Sequence Variants of a Minibinder against a Bacillaceae GP-PDE Domain-Containing Protein

The target is a GP-PDE domain-containing protein from Bacillaceae, and the sequence used here may be one domain of it. Proteins of this family typically hydrolyse glycerophosphodiesters. The binder is a minibinder of 63 residues. Each variant is made from the best design so far and compared with it, and its mutations are carried forward only if it becomes the new best. Every structure and every change in binding described here is predicted, not measured.

Target sequence: MTYIFAHRGSSKDCPENTMAAFKKAFEDGADGIELDVQLSKDGVPVIIHDEKLDRTTNTKGNVADFTYEELTKIDAGSWFSKKFGSEHVPSLQMFLEWIAPLPILLNIELKNNVIEYSGLEDKTLQLLHQYGMEKRTVISSFNHYSLVKIRKMNPYIETAPLYSSGIFEPWEYVRAVCSQSAHPNYKSLHPYILEGFKRHNIPIRPYTVNSQKWMAYLFEWGIEAIITDYPIIARNVRNGDGPAPKGRFLQKWW

Starting design: MTDEEIRERMKRLEAEYEEAQREYFRATSPDSGASPAEKRAAFERAARVFKEMVDLRNEARRR

Here is the predicted structure of the unmutated complex.
Amino acid sequence: MTYIFAHRGSSKDCPENTMAAFKKAFEDGADGIELDVQLSKDGVPVIIHDEKLDRTTNTKGNVADFTYEELTKIDAGSWFSKKFGSEHVPSLQMFLEWIAPLPILLNIELKNNVIEYSGLEDKTLQLLHQYGMEKRTVISSFNHYSLVKIRKMNPYIETAPLYSSGIFEPWEYVRAVCSQSAHPNYKSLHPYILEGFKRHNIPIRPYTVNSQKWMAYLFEWGIEAIITDYPIIARNVRNGDGPAPKGRFLQKWW
Amino acid sequence: MTDEEIRERMKRLEAEYEEAQREYFRATSPDSGASPAEKRAAFERAARVFKEMVDLRNEARRR
Repeated sequence: MTYIFAHRGSSKDCPENTMAAFKKAFEDGADGIELDVQLSKDGVPVIIHDEKLDRTTNTKGNVADFTYEELTKIDAGSWFSKKFGSEHVPSLQMFLEWIAPLPILLNIELKNNVIEYSGLEDKTLQLLHQYGMEKRTVISSFNHYSLVKIRKMNPYIETAPLYSSGIFEPWEYVRAVCSQSAHPNYKSLHPYILEGFKRHNIPIRPYTVNSQKWMAYLFEWGIEAIITDYPIIARNVRNGDGPAPKGRFLQKWW
Repeated sequence: MTDEEIRERMKRLEAEYEEAQREYFRATSPDSGASPAEKRAAFERAARVFKEMVDLRNEARRR
């Protein structure tokens, strides 16, 4: 069975990376939640995608320039819809307290490829340990050095390199960065690459799979998961309500 | 346990998890008519099967 991870929560129905979006993802029957983690000025892990507050809040500025207390007062929902005006930037701790008793998987993306957040890896691992979430969490990042660092700190936590471009023999690269799985851009997944990951027994969770044709195709391969903005549509396609996979869809490349 | 036995056990757990998850969301639907006890029983089943799946995945990866 291919798992369905809700990208930043149920981000088409609720404001991304908010408690509302995460609760909705669970209600929609997502098998996992994907979210983005950064640090506040005072070193608190917070859940937000962009390094700046501008796109998803009523405030401008860099996340790293605000204390967590200041972030809790910022409206993170009204940009999406007025009915979410009570949503704020969540802490990772707040999220983990909510998710820990629930039967759902977690993918944490560390947003440390543009801004180096000293202590982000350690604080994330400490919180995962505190809430007993280590065994059902995968940590991903575009900063692959950070994944190597995490594996040295905790050799039992699953890590996965995020990448956008095609990589030559990406199963060798996953091993080189001490990881167990990969989070490729779905457009890089030609049949040769899918076969290689399967042959090398490396699970993949491609992002961001929003096309029903791509969902049906990847479900046919039996990959580990998809990361999607549409968990309900994905669940319907997995149950046989989606379009049949088409043989010409990727075969023109190979 | 062999790789085939692990794979077969995972298949059975995944099927049971999917069924338990469906029952839970059916029971929590506004129009379901399910009792609080039925909702709790459905949740506890989903949580138990999920934990077994996670434990088996982690055991398989250590090998």

The target site combines several surfaces. Its loops supply M1, G29, D31, P101, L102, P103, K135 and R136, its strands Y3 and L105, and its helices F26, E27, R235 and R238. It therefore offers nonpolar patches beside both positive and negative charges.

Two binder helices face this site. In helix 1 of the starting design, E14 hydrogen-bonds to Y3 and to the backbone of M1, Y17 hydrogen-bonds to the backbone of P103, and Y24 and F25 pack on F26. In helix 2, F43 and F50 pack around P103, V54 lies against K135 and R136, and R57 and R61 form salt bridges with E224, R61 also pairing with E158.

1. The F50E+R57V variant shows much reduced predicted binding to the target. In the starting design, F50 of helix 2 packs on target residues P103, I104, L105 and R136, while R57, further along the same helix, packs on Y3 and pairs with E224. The model places neither new side chain reliably, so their contacts remain unknown. A plausible reason is that glutamate brings charge into a largely nonpolar contact while valine gives up the charge that pairs with E224. The two effects cannot be separated here. The starting design remains the best design so far.

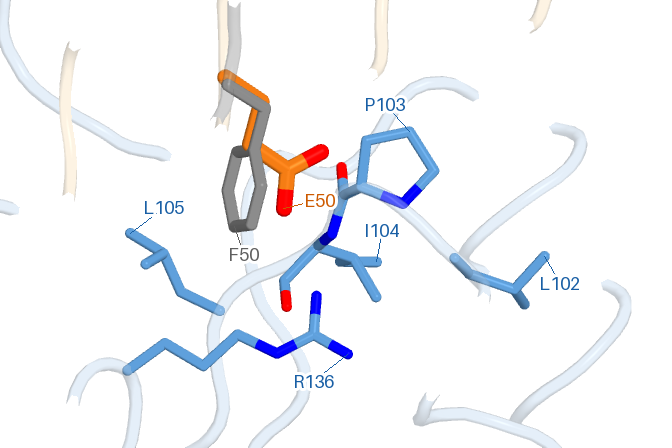
Close-up of F50E laid onto the earlier design's pose, with the old side chain in gray, the new one in orange, and target residues L102, P103, I104, L105 and R136 in blue. Here and below, any dashes link polar atoms that lie close in one sampled model; the text goes by what most predictions agree on, which may be fewer bonds.

2. Upon Y17I+V54Y, the complex with the target is predicted to form far less readily. Y17 in helix 1 hydrogen-bonds to the backbone of P103, and V54 in helix 2 packs on K135 and R136. Isoleucine has no side-chain group able to form a hydrogen bond, and tyrosine is much larger than valine, so either change may contribute. The new contacts cannot be read with confidence, and neither mutation is tested alone here. Both are dropped.

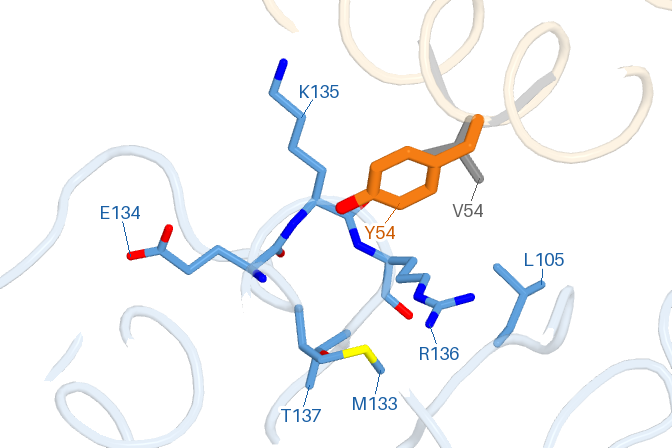
Close-up of V54Y laid onto the earlier design's pose, with target residues L105, K135 and R136 among those drawn.

3. The likely effect of F50L, by prediction, is that binding gets much weaker. This variant changes position 50 alone. Leucine is nonpolar, like the phenylalanine it replaces, but it is smaller and has no aromatic ring. The original side chain reaches P103, I104, L105 and R136, whereas the position of L50 is too uncertain to compare. The inference is that hydrophobic character alone does not satisfy this part of the target. F50 stays.

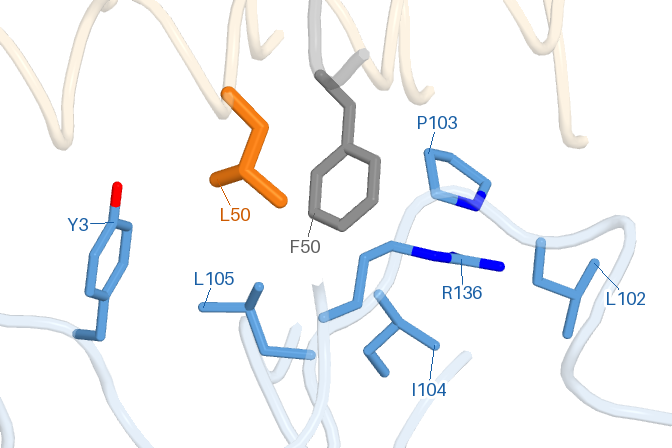
Close-up of F50L, with target residues Y3, L102, P103, I104, L105 and R136.

4. With A46S+A47V, predicted binding improves greatly. Both alanines lie in helix 2 and make only slight contact with P103. S46 changes little in that respect, but V47 now packs on P103, and D55 of the binder gains a salt bridge with K135. Valine's larger nonpolar side chain plausibly suits the proline, although the pair was changed together and the gain cannot be assigned to either mutation. Both are carried forward in the new best design so far.

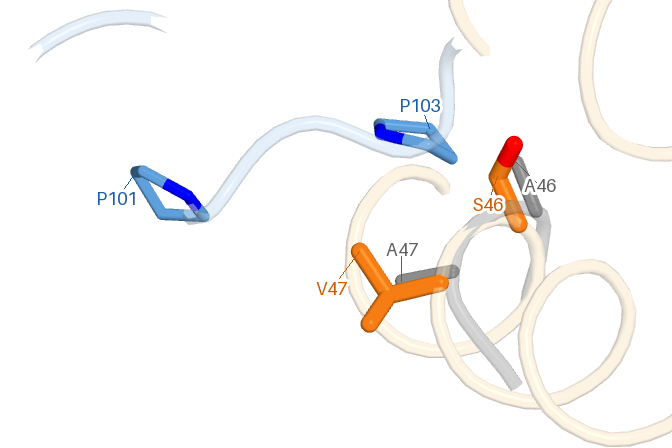
Close-up of A46S and A47V, with target residues P101 and P103.

5. Next comes F25Q+F50Y. Predicted affinity for the target: much worsened. F25 in helix 1 packs on F26, E27 and G29, and F50 packs on P103, I104, L105 and R136. Both mutations add polarity, glutamine by replacing an aromatic ring with an amide and tyrosine by adding a hydroxyl group, which may suit these packed positions poorly. The modelled interface is too uncertain to show what replaces the old contacts, or which mutation matters more. Neither is kept.

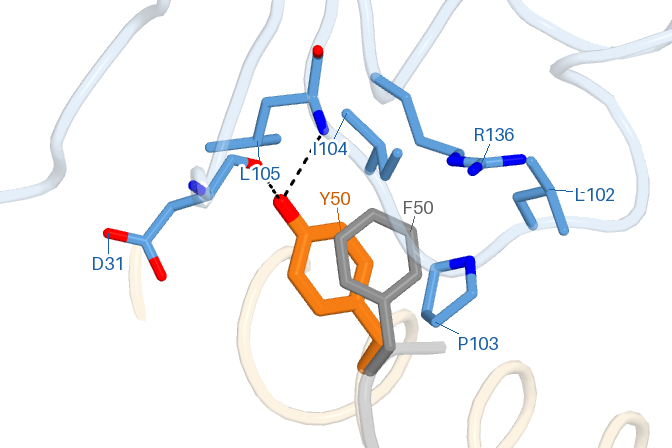
Close-up of F50Y, with target residues D31, L102, P103, I104, L105 and R136.

6. The E18L+F43Y variant shows reduced predicted binding to the target. L18, in helix 1, still packs on M1 as E18 did. In helix 2, F43 had packed on L102 and P103, whereas Y43 hydrogen-bonds to the backbone of P101. Elsewhere, Y17 exchanges its hydrogen bond with the backbone of P103 for one with D31, and F25 packs on R235. The new hydrogen bonds may not repay the lost nonpolar packing, but the pair leaves the cause open. The best design so far is unchanged.

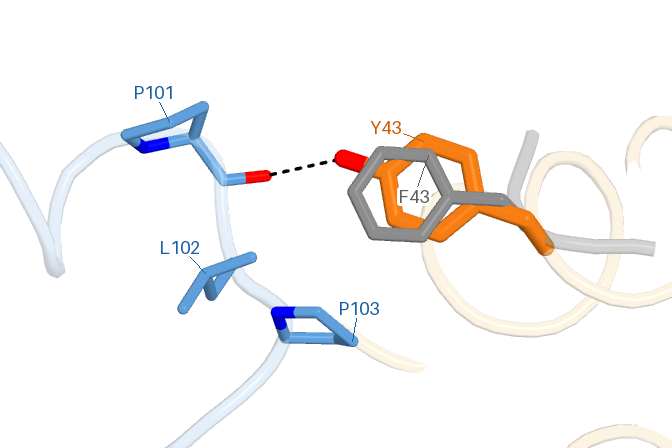
Close-up of F43Y, with target residues P101, L102 and P103.

7. Upon V54A, the complex with the target is predicted to form far less readily. This is a single mutation in helix 2, where V54 packs on K135 and R136. Alanine is also nonpolar but smaller, so it probably fills less of the space beside these two residues. The model gives no dependable placement for A54 that would confirm this. V54 is retained.

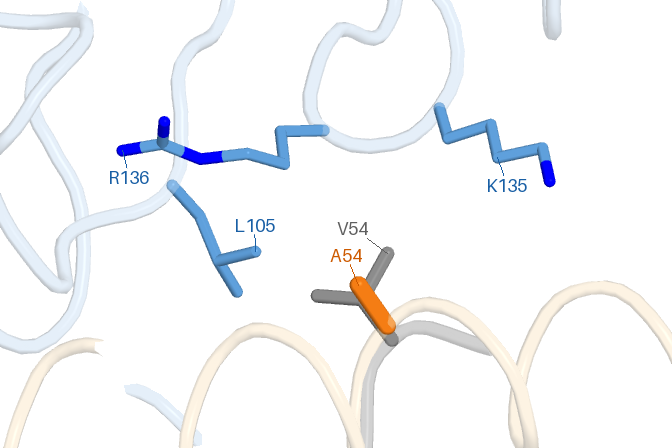
Close-up of V54A, with target residues L105, K135 and R136.

8. The likely effect of E14Q+F50Q, by prediction, is that binding gets much weaker. E14 in helix 1 packs on M1 and hydrogen-bonds to its backbone and to Y3, while F50 holds the nonpolar contact with P103, I104 and L105 and also meets R136. Glutamine removes the negative charge at 14 and puts a polar amide at 50. The second change looks the less suitable for its surroundings, but the pair does not isolate it, and the resulting contacts are unresolved. Neither mutation is carried forward.

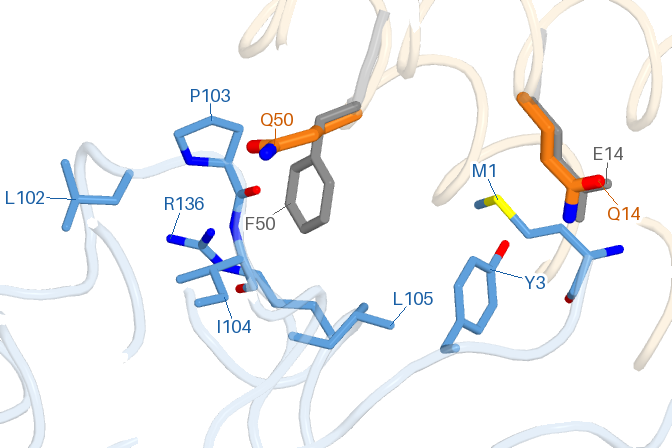
Close-up of E14Q and F50Q laid onto the earlier design's pose, with target residues M1, Y3, L102, P103, I104, L105 and R136.

9. With R62N, predicted binding improves. R62 lies near the end of helix 2 and has no steady contact with the target. N62 is shorter and uncharged, and it makes only a slight contact with Y156. So small a change in contact does not explain the gain. The mutation is nevertheless carried forward, giving a new best design so far with S46, V47 and N62.

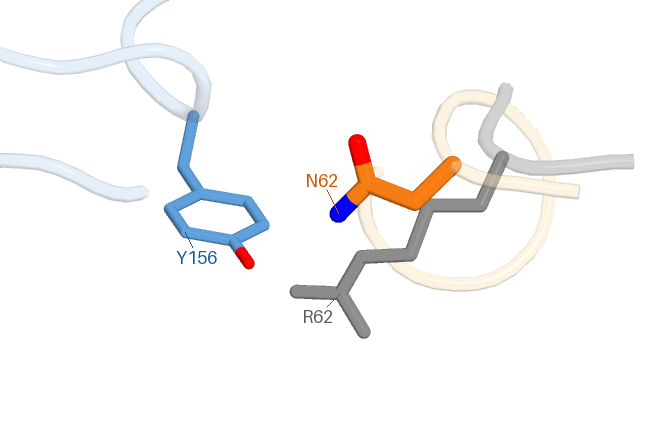
Close-up of R62N, with target residue Y156.

10. V47Y follows. Predicted affinity for the target: much worsened. V47 packs on P103, while Y47 packs on P101, L102 and P103. The larger side chain thus touches more of the target, yet the prediction is far poorer, so the listed contacts do not explain the result. Tyrosine may simply be too bulky here, a reading that is compatible with the gain seen when valine replaced alanine. V47 is kept.

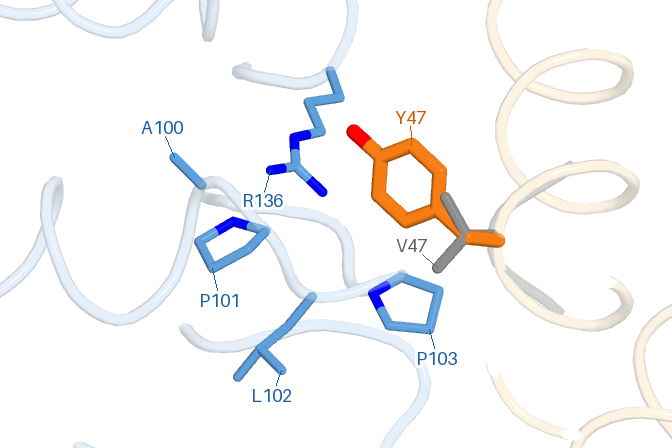
Close-up of V47Y, with target residues A100, P101, L102, P103 and R136.

11. The Q21K variant shows improved predicted binding to the target. In the best design so far, Q21 of helix 1 makes only light contact with F26 and P103. K21 hydrogen-bonds to the backbone of G29 and forms a salt bridge with D31. It also comes near the like charges of R235 and R238, and E18 no longer packs on M1. The attraction between lysine and D31 plausibly outweighs these costs. K21 is carried forward in the new best design so far.

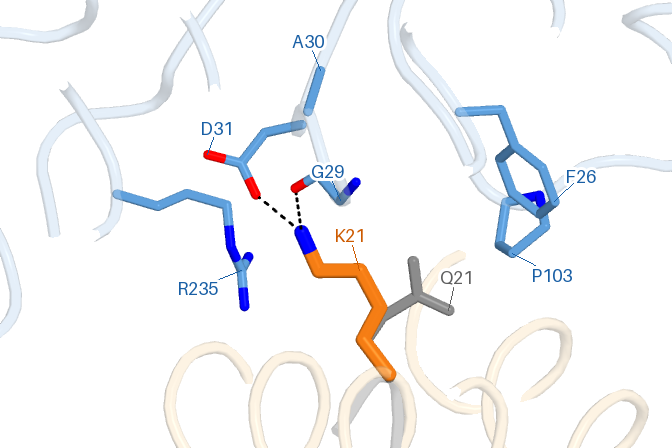
Close-up of Q21K, with target residues F26, G29, A30, D31, P103 and R235.

12. Upon F50T, the complex with the target is predicted to form far less readily. The mutation stands alone, so the loss belongs to position 50. Threonine is smaller than phenylalanine, more polar and not aromatic, and is thus poorly equipped to replace its packing on P103, I104, L105 and R136. Where T50 sits is not predicted reliably. F50 remains in place.

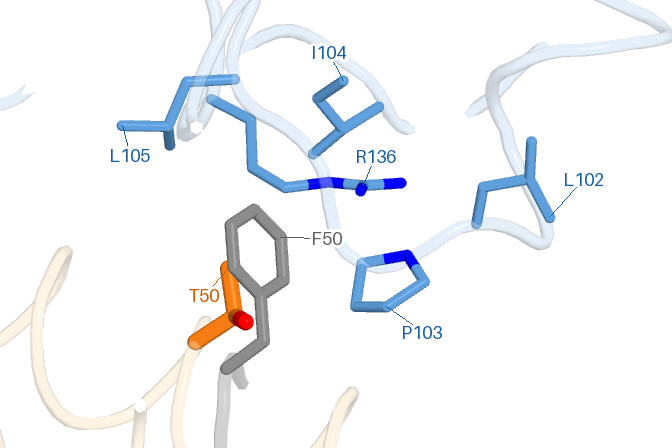
Close-up of F50T, with target residues L102, P103, I104, L105 and R136.

13. The likely effect of E14W+F50T, by prediction, is that binding gets much weaker. W14 packs on M1, T2, Y3 and R238, but the hydrogen bonds of E14 are gone. T50 keeps only P103 from the packing of F50. Y17 turns from the backbone of P103 to Y3 and D31, and E18 loses its salt bridge with R235. Since F50T alone already gives a large predicted loss, the effect of E14W remains unclear. Neither mutation is kept.

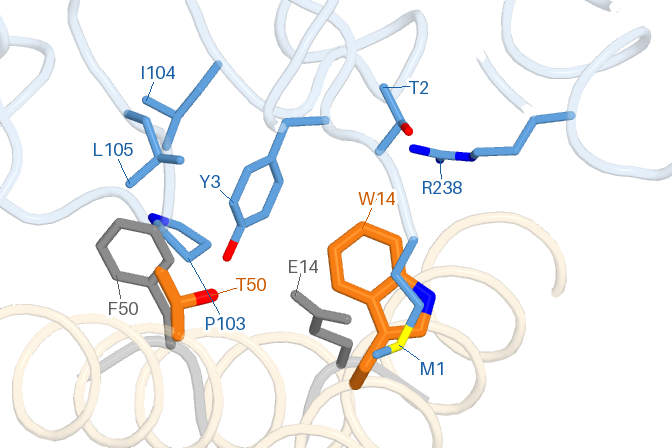
Close-up of E14W and F50T, with target residues M1, T2, Y3, P103, I104, L105 and R238.

14. With F43L, predicted binding holds about steady. F43 packs on L102 and P103, and L43 keeps the contact with P103 but not that with L102. E18 also packs on M1 again. Leucine is smaller but still nonpolar, which may be enough at this position. The variant offers no clear gain, so F43 stays in the best design so far.

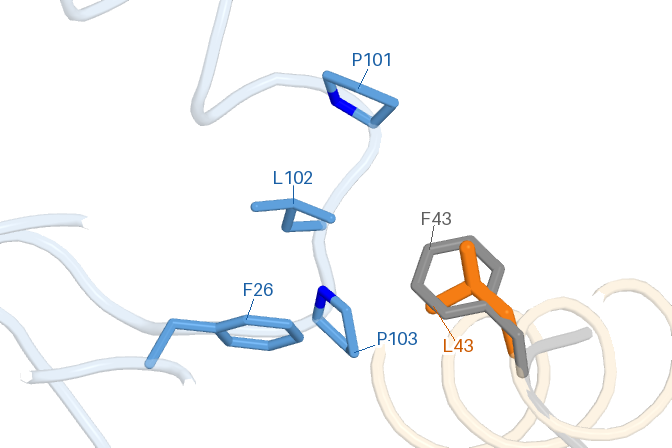
Close-up of F43L, with target residues F26, P101, L102 and P103.

15. Now R22E+F50Y. Predicted affinity for the target: much worsened. R22 in helix 1 lies close to R235, a like charge, so glutamate might be expected to ease that repulsion. F50Y, meanwhile, adds a hydroxyl group to a side chain packed among P103, I104, L105 and R136. The new contacts are not modelled confidently, and the pair does not show whether R22E helps or harms. The best design so far is unchanged.

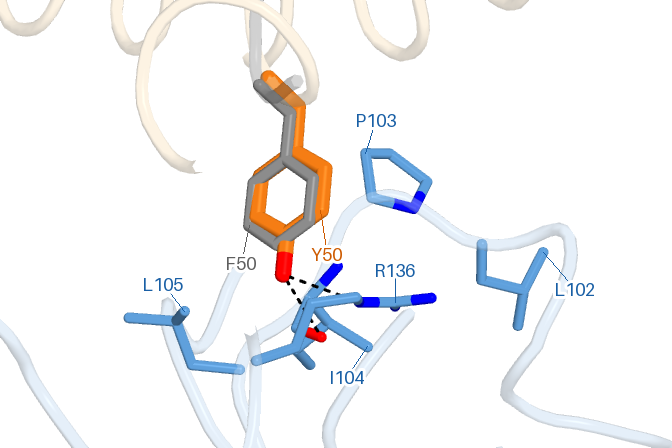
Close-up of F50Y, with target residues L102, P103, I104, L105 and R136.

16. The E14G variant shows about unchanged predicted binding to the target. E14 packs on M1 and Y3 and hydrogen-bonds to Y3 and to the backbone of M1. G14, with no side chain beyond a hydrogen, leaves only a slight contact with M1, while Y17 packs on D31. Losing so many contacts at so little predicted cost suggests that E14 contributes modestly. The variant does not replace the best design so far.

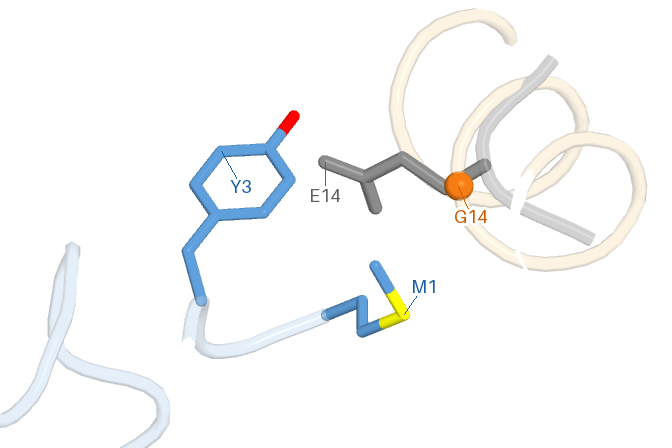
Close-up of E14G, with target residues M1 and Y3.

The overall best is therefore the design carrying Q21K, A46S, A47V and R62N. Its binding is predicted to be far better than that of the starting design.

Final design: MTDEEIRERMKRLEAEYEEAKREYFRATSPDSGASPAEKRAAFERSVRVFKEMVDLRNEARNR

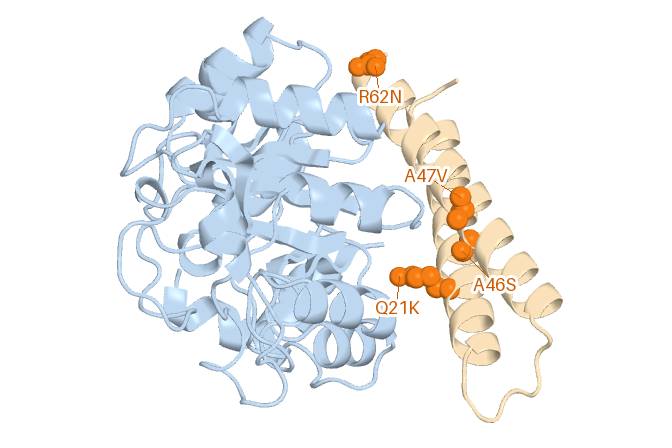
The whole final complex, with the target in pale blue, the binder in pale orange, and the side chains that differ from the starting design as orange spheres.

What this target wants from a binder, as far as the predictions go, is first a phenylalanine at position 50, set against P103, I104, L105 and R136. Leucine and threonine alone both bring large predicted losses, and glutamate, glutamine and tyrosine do no better in pairs. Position 54, beside K135 and R136, favors valine: alanine alone is much worse, and tyrosine is unfavorable in a pair. Position 47, facing P103, appears to want a nonpolar side chain of moderate size. Valine arrived there with S46, so its own share is uncertain, but tyrosine in its place is much worse.

At the edge of the site, the predictions favor lysine at position 21, where it can pair with D31, and asparagine at position 62, for reasons the contacts leave open. Position 43 accepts phenylalanine or leucine, while tyrosine is tested only beside E18L. Position 14 tolerates even glycine. The modelled salt bridges of R57 with E224, R61 with E158 and D55 with K135 suit the target's charges, but no variant isolates their value.

The predictions advise against polar or smaller side chains at 50, a smaller one at 54 and a bulky aromatic at 47. They also caution against counting contacts alone, since V47Y gains contacts and is still predicted to bind far less well, while E14G loses them at little predicted cost.